# Edits to a minibinder against a HigA2-like helix-turn-helix protein

The target was a HigA2-like helix-turn-helix domain-containing protein from Oceanospirillaceae.

Target sequence: MHFTSEPEDPGHAQYKVFSPMDLTAKAKLSVRWMKAISFAAAIRQQELSVQTMEILSVVTRLGSGTIGELVSNFSNIQVDILIGLIVRISAASTIRLDLTDNSISYSTRWEKYEPKTKVE

Starting binder sequence: QRRRRARVTSILPAPFPPGYTGTEPPRFLVYDEDTGEYEILSTLEILEDYADELLKQYRKYKDLDPDDNFFN

In silico complex, binder last:
């Protein structure tokens, strides 16, 4: 029995795991992440390795901050490219971005992802 | 990029697990209409193989985020 995909239901909203009324904080969080990820998708064909290493250097030095603070270190790089790279770095688990309450913006907080310290 | 699905009909964010704090990128459900199957991909995998489709899907969802104030 196919519970997650029923293609013979024309005109009926697909029985996705969530209905439109499931727009909770977590559904909004998913949309916020899709916006953030779209910045990385926009630069997908650009490697930008030098710029990535420069951002990582600032991340390592600061440890945490806001996107606005990160961006202010790079007046000669287009902001859209910087945001895409920051999101790409987050996708690689080097930093965390906090989109819990708001869409990605200059006020979005980031922190360097600490490698596992499983010794607890 | 040698890996391509025959057809991608939808890309949806996967549900976040309980206890998720909102600081890591989501995983995605990619539905293959030809087989009726779906797979779960990381954000990196989506960016590698499905970036254009994700941009299309974002346009369907962008009006659901009333806090959008990053640029303009």
């Amino acid at each position: 029995m196919h519970f997650t995909s029923e293609p013979e239901d024309p005109g009926h909203a697909q029985y996705k795991v969530f209905s439109p009324m499931d727009l909770t904080a977590k559904a909004k969080l998913s949309v916020r992440w899709m916006k953030a990820i779209s910045f990385a998708a926009a630069i997908r064909q650009q490697e930008l390795s030098v710029q990535t290493m420069e951002i990582l250097s600032v991340v390592t030095r600061l440890g945490s901050g806001t996107i606005g603070e990160l961006v202010s270190n790079f007046s000669n790089i287009q902001v859209d490219i910087l945001i895409g790279l920051i999101v790409r770095i987050s996708a690689a688990s080097t930093i965390r971005l906090d989109l819990t309450d708001n869409s990605i913006s200059y006020s979005t907080r980031w922190e360097k992802y600490e490698p596992k310290t499983k010794v607890e | 990029q040698r890996r391509r699905r025959a057809r991608v009909t939808s890309i949806l964010p996967a549900p976040f697990p309980p206890g998720y704090t909102g600081t890591e990128p989501p995983r995605f459900l990619v539905y293959d209409e030809d087989t009726g199957e779906y797979e779960i991909l990381s954000t990196l995998e989506i960016l590698e193989d499905y970036a254009d489709e994700l941009l299309k899907q974002y346009r369907k969802y962008k009006d659901l985020d009333p806090d959008d104030n990053f640029f303009n």

All structures and binding effects described here were computed, and confirming them would require experiments.

## T21N and L44A

The first candidate carried T21N and L44A, which together were predicted to be harmless but no improvement, so the starting design was retained. The binder's loop residue 21 still hydrogen-bonded to target Thr100 through its backbone, an interaction that needs no particular side chain. In the binder's helix, Ala44 still reached target Ala91, suggesting that leucine's extra bulk was dispensable.

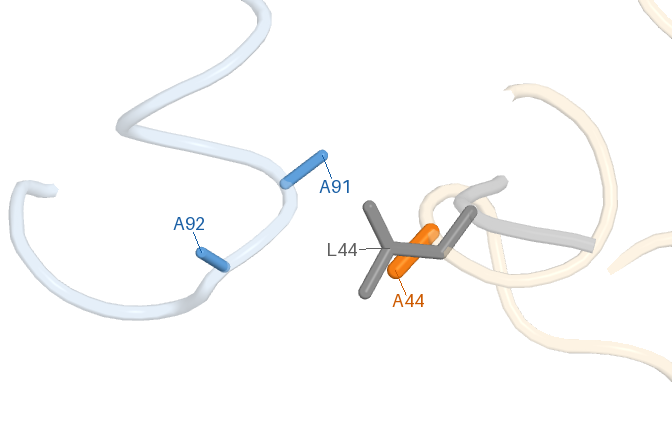
L44A beside target Ala91 and Ala92, with the old side chain in gray, the new one in orange and target residues in blue. Each close-up shows one of several predicted models, with close polar atoms joined by dashes; the discussion ignores those that don't recur across predictions.

## D68G

With D68G, computed binding stayed about level, and the edit was not kept. Neither aspartate nor glycine made a steady target contact at this loop position. The binder shifted on the target, bringing its Phe28 and Leu54 against target Met34, without evident benefit.

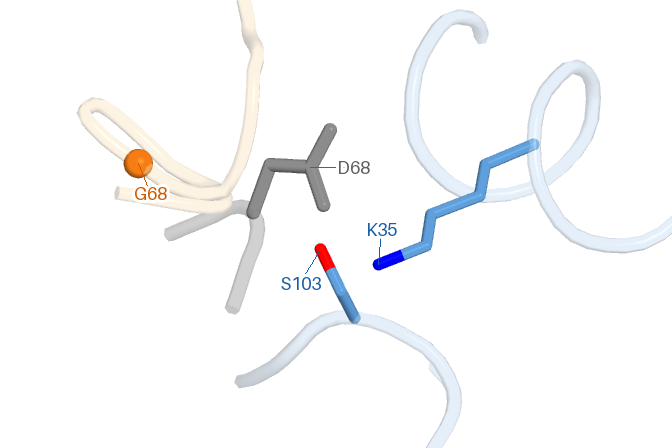
D68G with target Lys35 and Ser103.

## F16W and A51S

Combining F16W with A51S was expected to enhance affinity, and this candidate became the best design so far. In a binder loop, Phe16 had rested on target Leu29 and Ser30. Trp16 also covered target Lys26 and Trp33, and hydrogen-bonded to Ser30 and the Lys26 backbone. Helical Ser51 met target Ala41 and Arg44, as alanine had. Tryptophan's larger ring and NH donor offered the likelier explanation, although the edits were not tested separately.

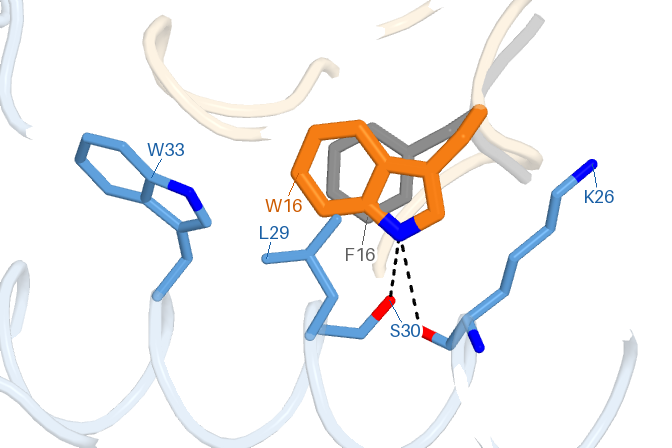
F16W among target Lys26, Leu29, Ser30 and Trp33.

## W16S and Y58S

Computed binding went down with W16S and Y58S, and both were discarded. Binder Ser16 retained none of tryptophan's steady contacts. In the binder's helix, Tyr58 had lain across target Met34, Lys35 and Ser38, whereas Ser58 only grazed Met34 and Ser38. Removing two large rings probably left too little buried surface, though the share of each was unknown.

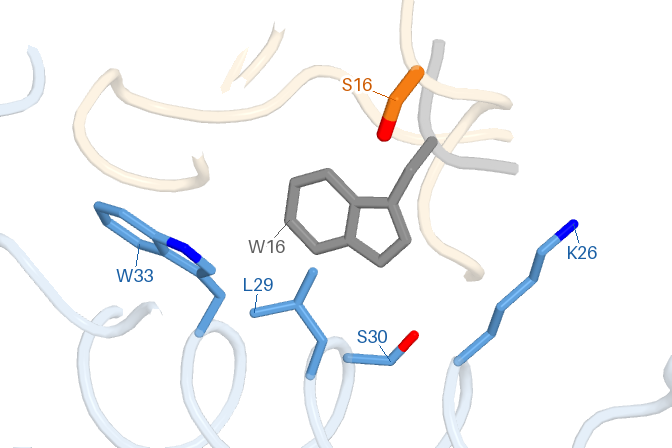
W16S with target Lys26, Leu29, Ser30 and Trp33.

## P26V

The P26V candidate was expected to be a much weaker binder and was dropped. The binder's Pro26 had sat against target Trp33 and Ile37, but with valine no reliable complex was predicted. Because valine is also nonpolar and similar in size, the loss pointed to proline's ring shape or its restraint of the loop backbone.

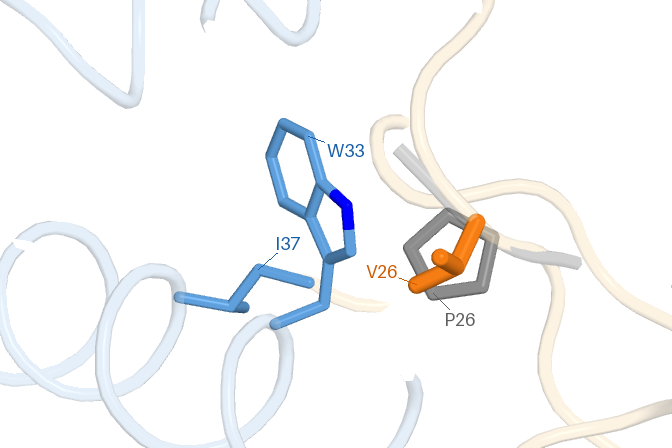
P26V laid onto the earlier design's pose, beside target Trp33 and Ile37.

## T23L and D67Q

Together, T23L and D67Q were inferior by the score and were not adopted. Like threonine, binder Leu23 touched target Arg96 and Asp98 and formed a backbone hydrogen bond with Leu97. Loop residue 67 lost only a glancing contact with target Ser103. Elsewhere, binder Trp16 lost its bond to target Lys26 and its packing on Trp33, and binder Pro13 left target Met34. The cost may therefore have been indirect.

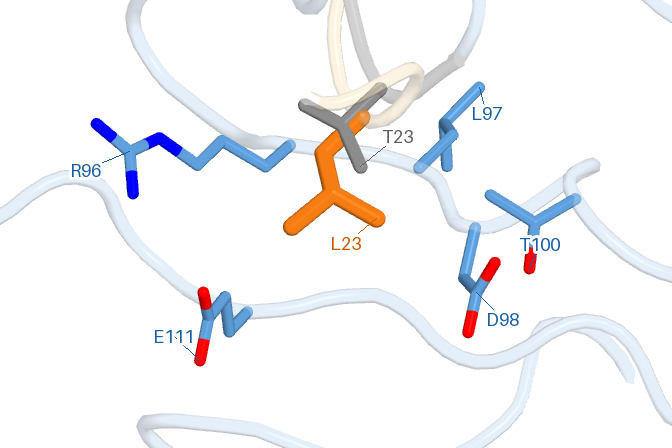
T23L near target Arg96, Leu97, Asp98, Thr100 and Glu111.

## E24L, L47F, D68E and F70W

The set E24L, L47F, D68E and F70W was predicted to be very harmful and was rejected. No dependable binding arrangement emerged. The binder's helical Leu47 had fitted against target Ile37, Ala40 and Ala41, and its Phe70, near the C terminus, against Phe39, Ile83 and residues 104 to 106. Binder Glu24 and Asp68 had made only marginal contacts. Larger rings may have crowded either packed site, but no single edit could be blamed.

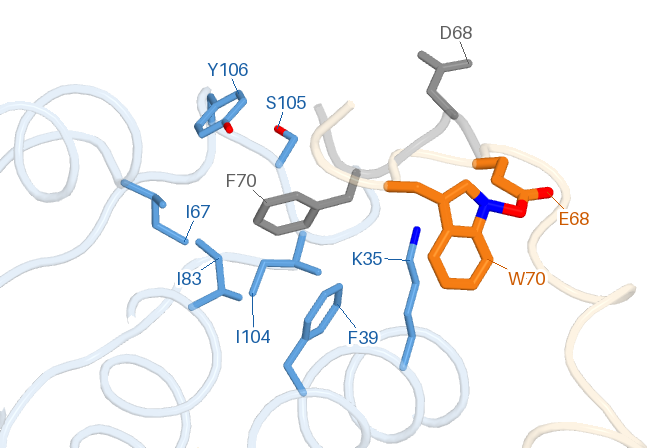
F70W and D68E with target Lys35, Phe39, Ile67, Ile83, Ile104, Ser105 and Tyr106.

## L54F

L54F was predicted to be helpful and was carried into the best design so far. From the binder's helix, Leu54 had reached only target Ile37, while Phe54 spanned Met34, Ile37 and Ser38. The broader ring seemed to cover this largely nonpolar face of the target helix more fully, outweighing the loss of contact between binder Phe28 and Met34.

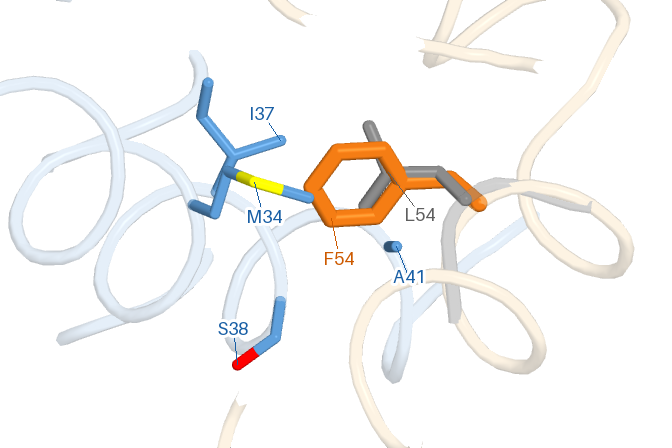
L54F beside target Met34, Ile37, Ser38 and Ala41.

## T21S, G22P, E48D and D67Y

Computed binding went up with T21S, G22P, E48D and D67Y, and all four were carried forward. Binder residues 21 and 22 gave up backbone hydrogen bonds to target Thr100 and Leu99, respectively. In exchange, Pro22 nestled against target Leu29 and Thr100, and its backbone hydrogen-bonded to Trp33. In the binder's helix, Asp48 formed a salt bridge with target Arg88, where glutamate had made no lasting contact. Binder Ser21 and Tyr67 had no steady partners. A stiffer loop and the new charge pair were both plausible causes, but neither was isolated.

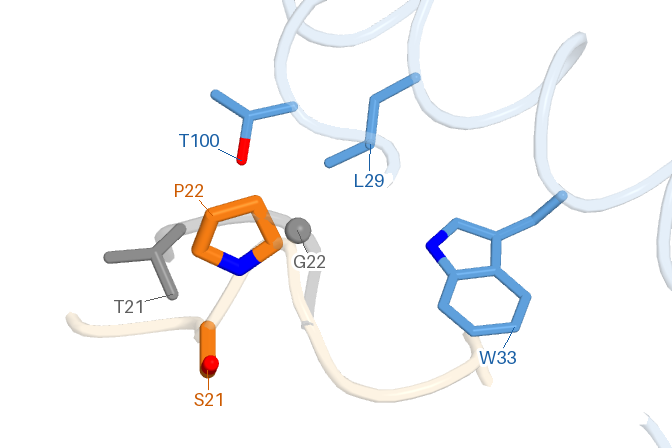
G22P and T21S near target Leu29, Trp33 and Thr100.

## T43A and K56E

The helix edits T43A and K56E were expected to leave affinity about the same and were not retained. Binder Thr43 had packed against target Ile37 and Ala91, which alanine only brushed. Binder residue 56 had no steady target contact with either charge, which may explain why the reversal was tolerated.

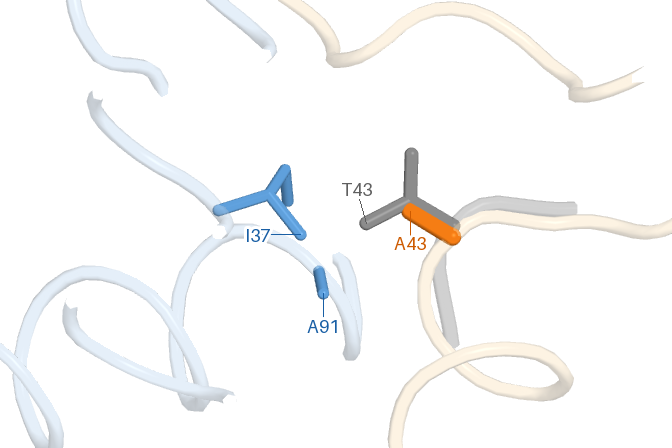
T43A beside target Ile37 and Ala91.

## Y20K

Y20K was expected to reduce affinity, so tyrosine stayed. The binder's Tyr20 had leaned on target Lys26 and Leu29, and lysine held neither contact. Nearby binder Trp16 also lost both its hydrogen bonds. A flexible, positive side chain was probably a poor match for a leucine and another lysine, and the ring may have helped to position the loop.

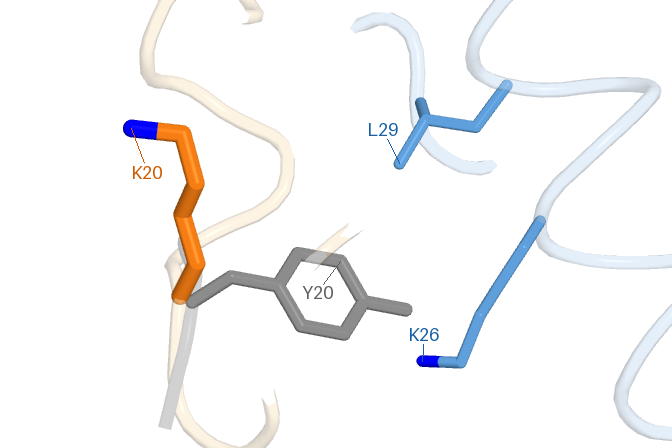
Y20K with target Lys26 and Leu29.

## Q57S

Q57S was predicted to be neutral and was not kept. Neither side chain at this position in the binder's helix engaged the target steadily, consistent with a site outside the interface.

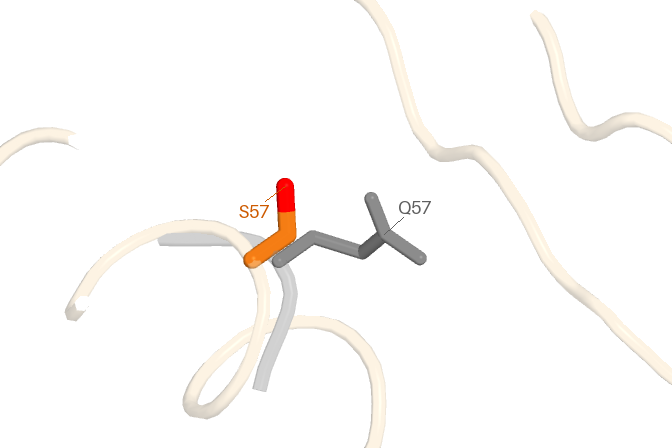
Q57S, with no target residue close enough to be drawn.

## D52A and F54H

With D52A and F54H, computed binding went down sharply, and the candidate was abandoned. The binder could no longer be placed reliably on the target. Alanine could not replace the salt bridge from binder Asp52 to target Arg44, and histidine offered a smaller, more polar ring than Phe54 to target Met34, Ile37 and Ser38. Either change, or both, could have undermined the helix's hold.

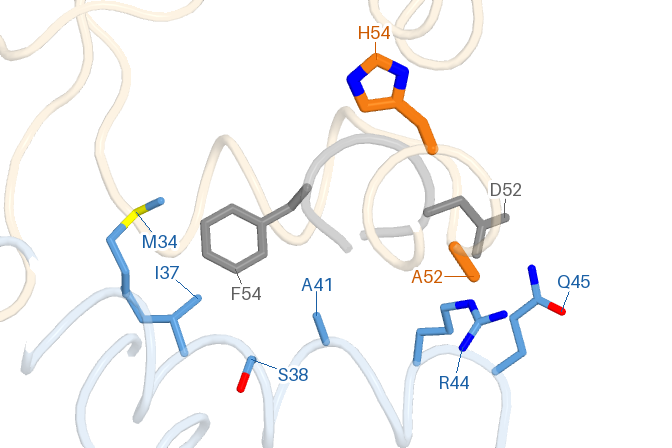
F54H and D52A laid onto the earlier design's pose, with target Met34, Ile37, Ser38, Ala41, Arg44 and Gln45.

## E24L and Y58E

The candidate bearing E24L and Y58E was expected to be a weaker binder and was set aside. By this stage, the binder's loop residue Glu24 formed a salt bridge with target Arg96, which leucine could not make. Binder Glu58 still met target Met34 and Ser38 but lost tyrosine's contact with Lys35, forming no salt bridge there despite the opposite charges. New hydrogen bonds from binder Ser21 and Thr23 to Arg96 apparently did not compensate.

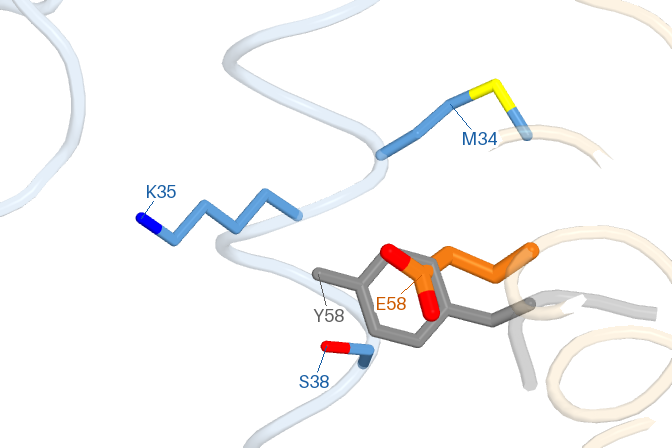
Y58E beside target Met34, Lys35 and Ser38.

## T43A

On its own, T43A was about equal by the score, and threonine remained. Binder Ala43 again only skimmed target Ile37 and Ala91, and binder Pro26 and Phe28 lost contact with Ile37. A new backbone hydrogen bond from binder Glu24 to target Trp33 may have offset this, or the lost packing may have mattered little.

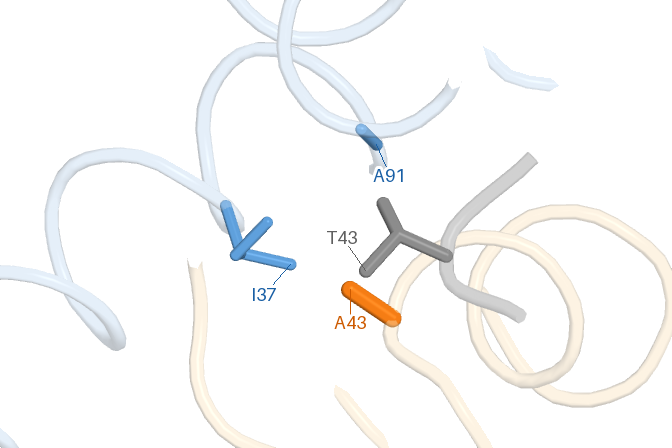
T43A with target Ile37 and Ala91.

## E24D

E24D was predicted to be harmful and was not adopted. Binder Asp24 kept the negative charge but lost the salt bridge to target Arg96, probably because it was one methylene shorter. The surrounding binder loop also loosened: Tyr20 left target Lys26 and Leu29, and Thr23 lost its backbone bond to target Leu97.

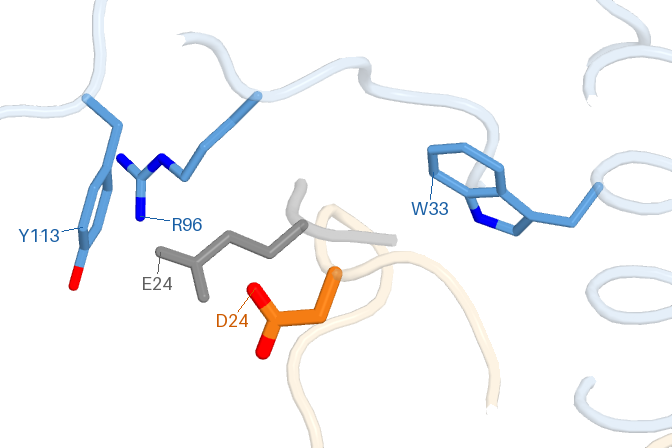
E24D near target Trp33, Arg96 and Tyr113.

## P25I

Computed binding went down with P25I, so proline was retained. Binder Pro25 had touched target Trp33, and isoleucine added Ile37 and Ala91. However, binder Tyr20 lost its packing on target Lys26 and Leu29, and the backbone bond from binder Thr23 to target Leu97 disappeared. Proline's shaping of the loop appeared to be worth more than extra local contact.

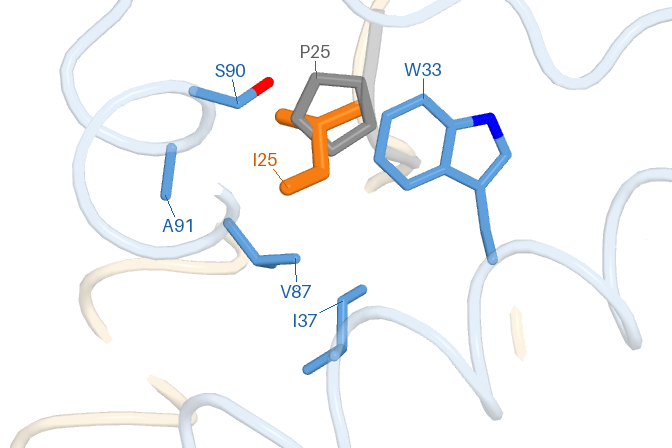
P25I among target Trp33, Ile37, Val87, Ser90 and Ala91.

## Y20F, E24M, P26V and T43L

The combination of Y20F, E24M, P26V and T43L was far inferior by the score and was discarded. No credible complex was obtained. The edits removed the hydroxyl of binder Tyr20 and the charge that paired Glu24 with target Arg96, and they added bulk beside target Ile37 and Ala91. Since P26V alone had caused a similar loss, it may have sufficed, leaving the other edits' effects unresolved.

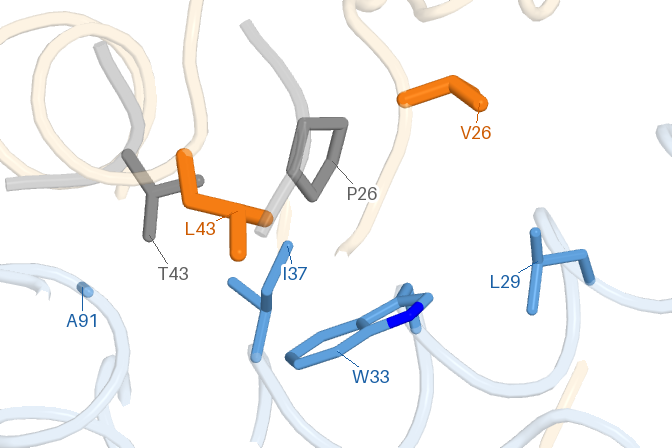
T43L and P26V with target Leu29, Trp33, Ile37 and Ala91.

## K56E and Q57S

Pairing K56E with Q57S left computed binding essentially unchanged, and neither was kept. These positions in the binder's helix lacked steady target contacts before and after. Binder Thr43 slipped off target Ala91 at no apparent cost.

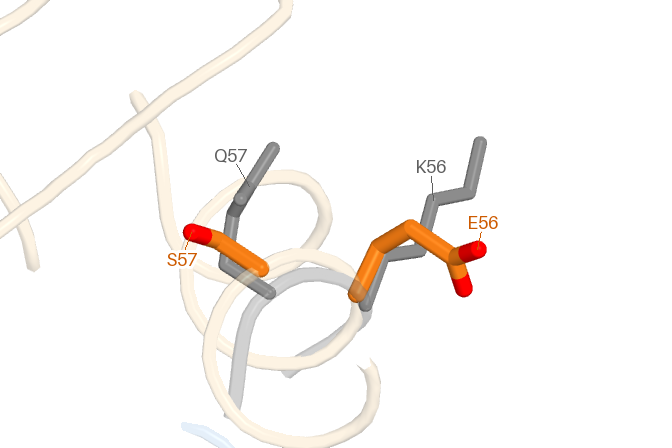
K56E and Q57S, with no target residue near enough to be drawn.

## The final design and the target's preferences

The best design overall carried F16W, T21S, G22P, E48D, A51S, L54F and D67Y. It was expected to be a much stronger binder than the starting design, and its interface was predicted with confidence.

Final binder sequence: QRRRRARVTSILPAPWPPGYSPTEPPRFLVYDEDTGEYEILSTLEILDDYSDEFLKQYRKYKDLDPYDNFFN

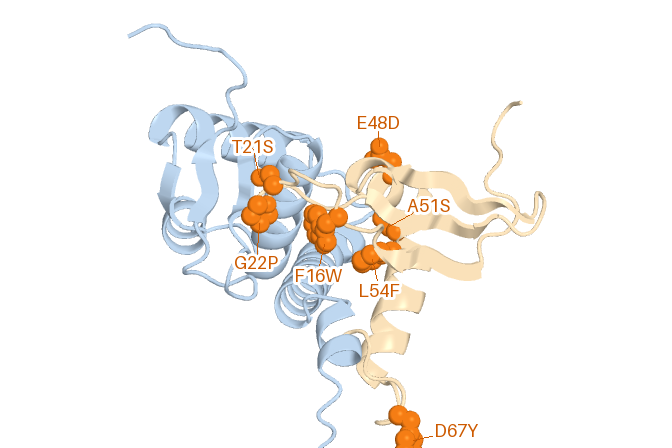
The whole final complex, with the target in pale blue, the binder in pale orange and side chains that differ from the start as orange spheres.

The predictions favored aromatic side chains along the target helix running from Lys26 to Ser38. Binder Trp16 and Tyr20 covered the end around target Lys26 and Leu29, while binder Phe54 and Tyr58 covered the region around Met34 and Ser38. Between them, the modelled loop wrapped target Trp33 best with prolines at binder positions 25 and 26, joined in the best design by Pro22. Binder Thr23 tied this loop to target Leu97 through the backbone, and binder Leu47 and Leu55 added nonpolar packing around target Ala41.

The predictions also favored acidic residues able to reach the target's arginines: binder Glu24 for Arg96, Asp48 for Arg88 and Asp52 for Arg44. Only position 24 was tested alone, and there glutamate's length seemed necessary.

Changes to avoid, by these predictions, were replacing Pro25 or Pro26, shortening Glu24, and exchanging the interface aromatics for small, polar or charged residues, although several of those exchanges were tested only in combination. Binder positions 43, 44, 56, 57 and 68 tolerated smaller or differently charged side chains, but offered no computed gain.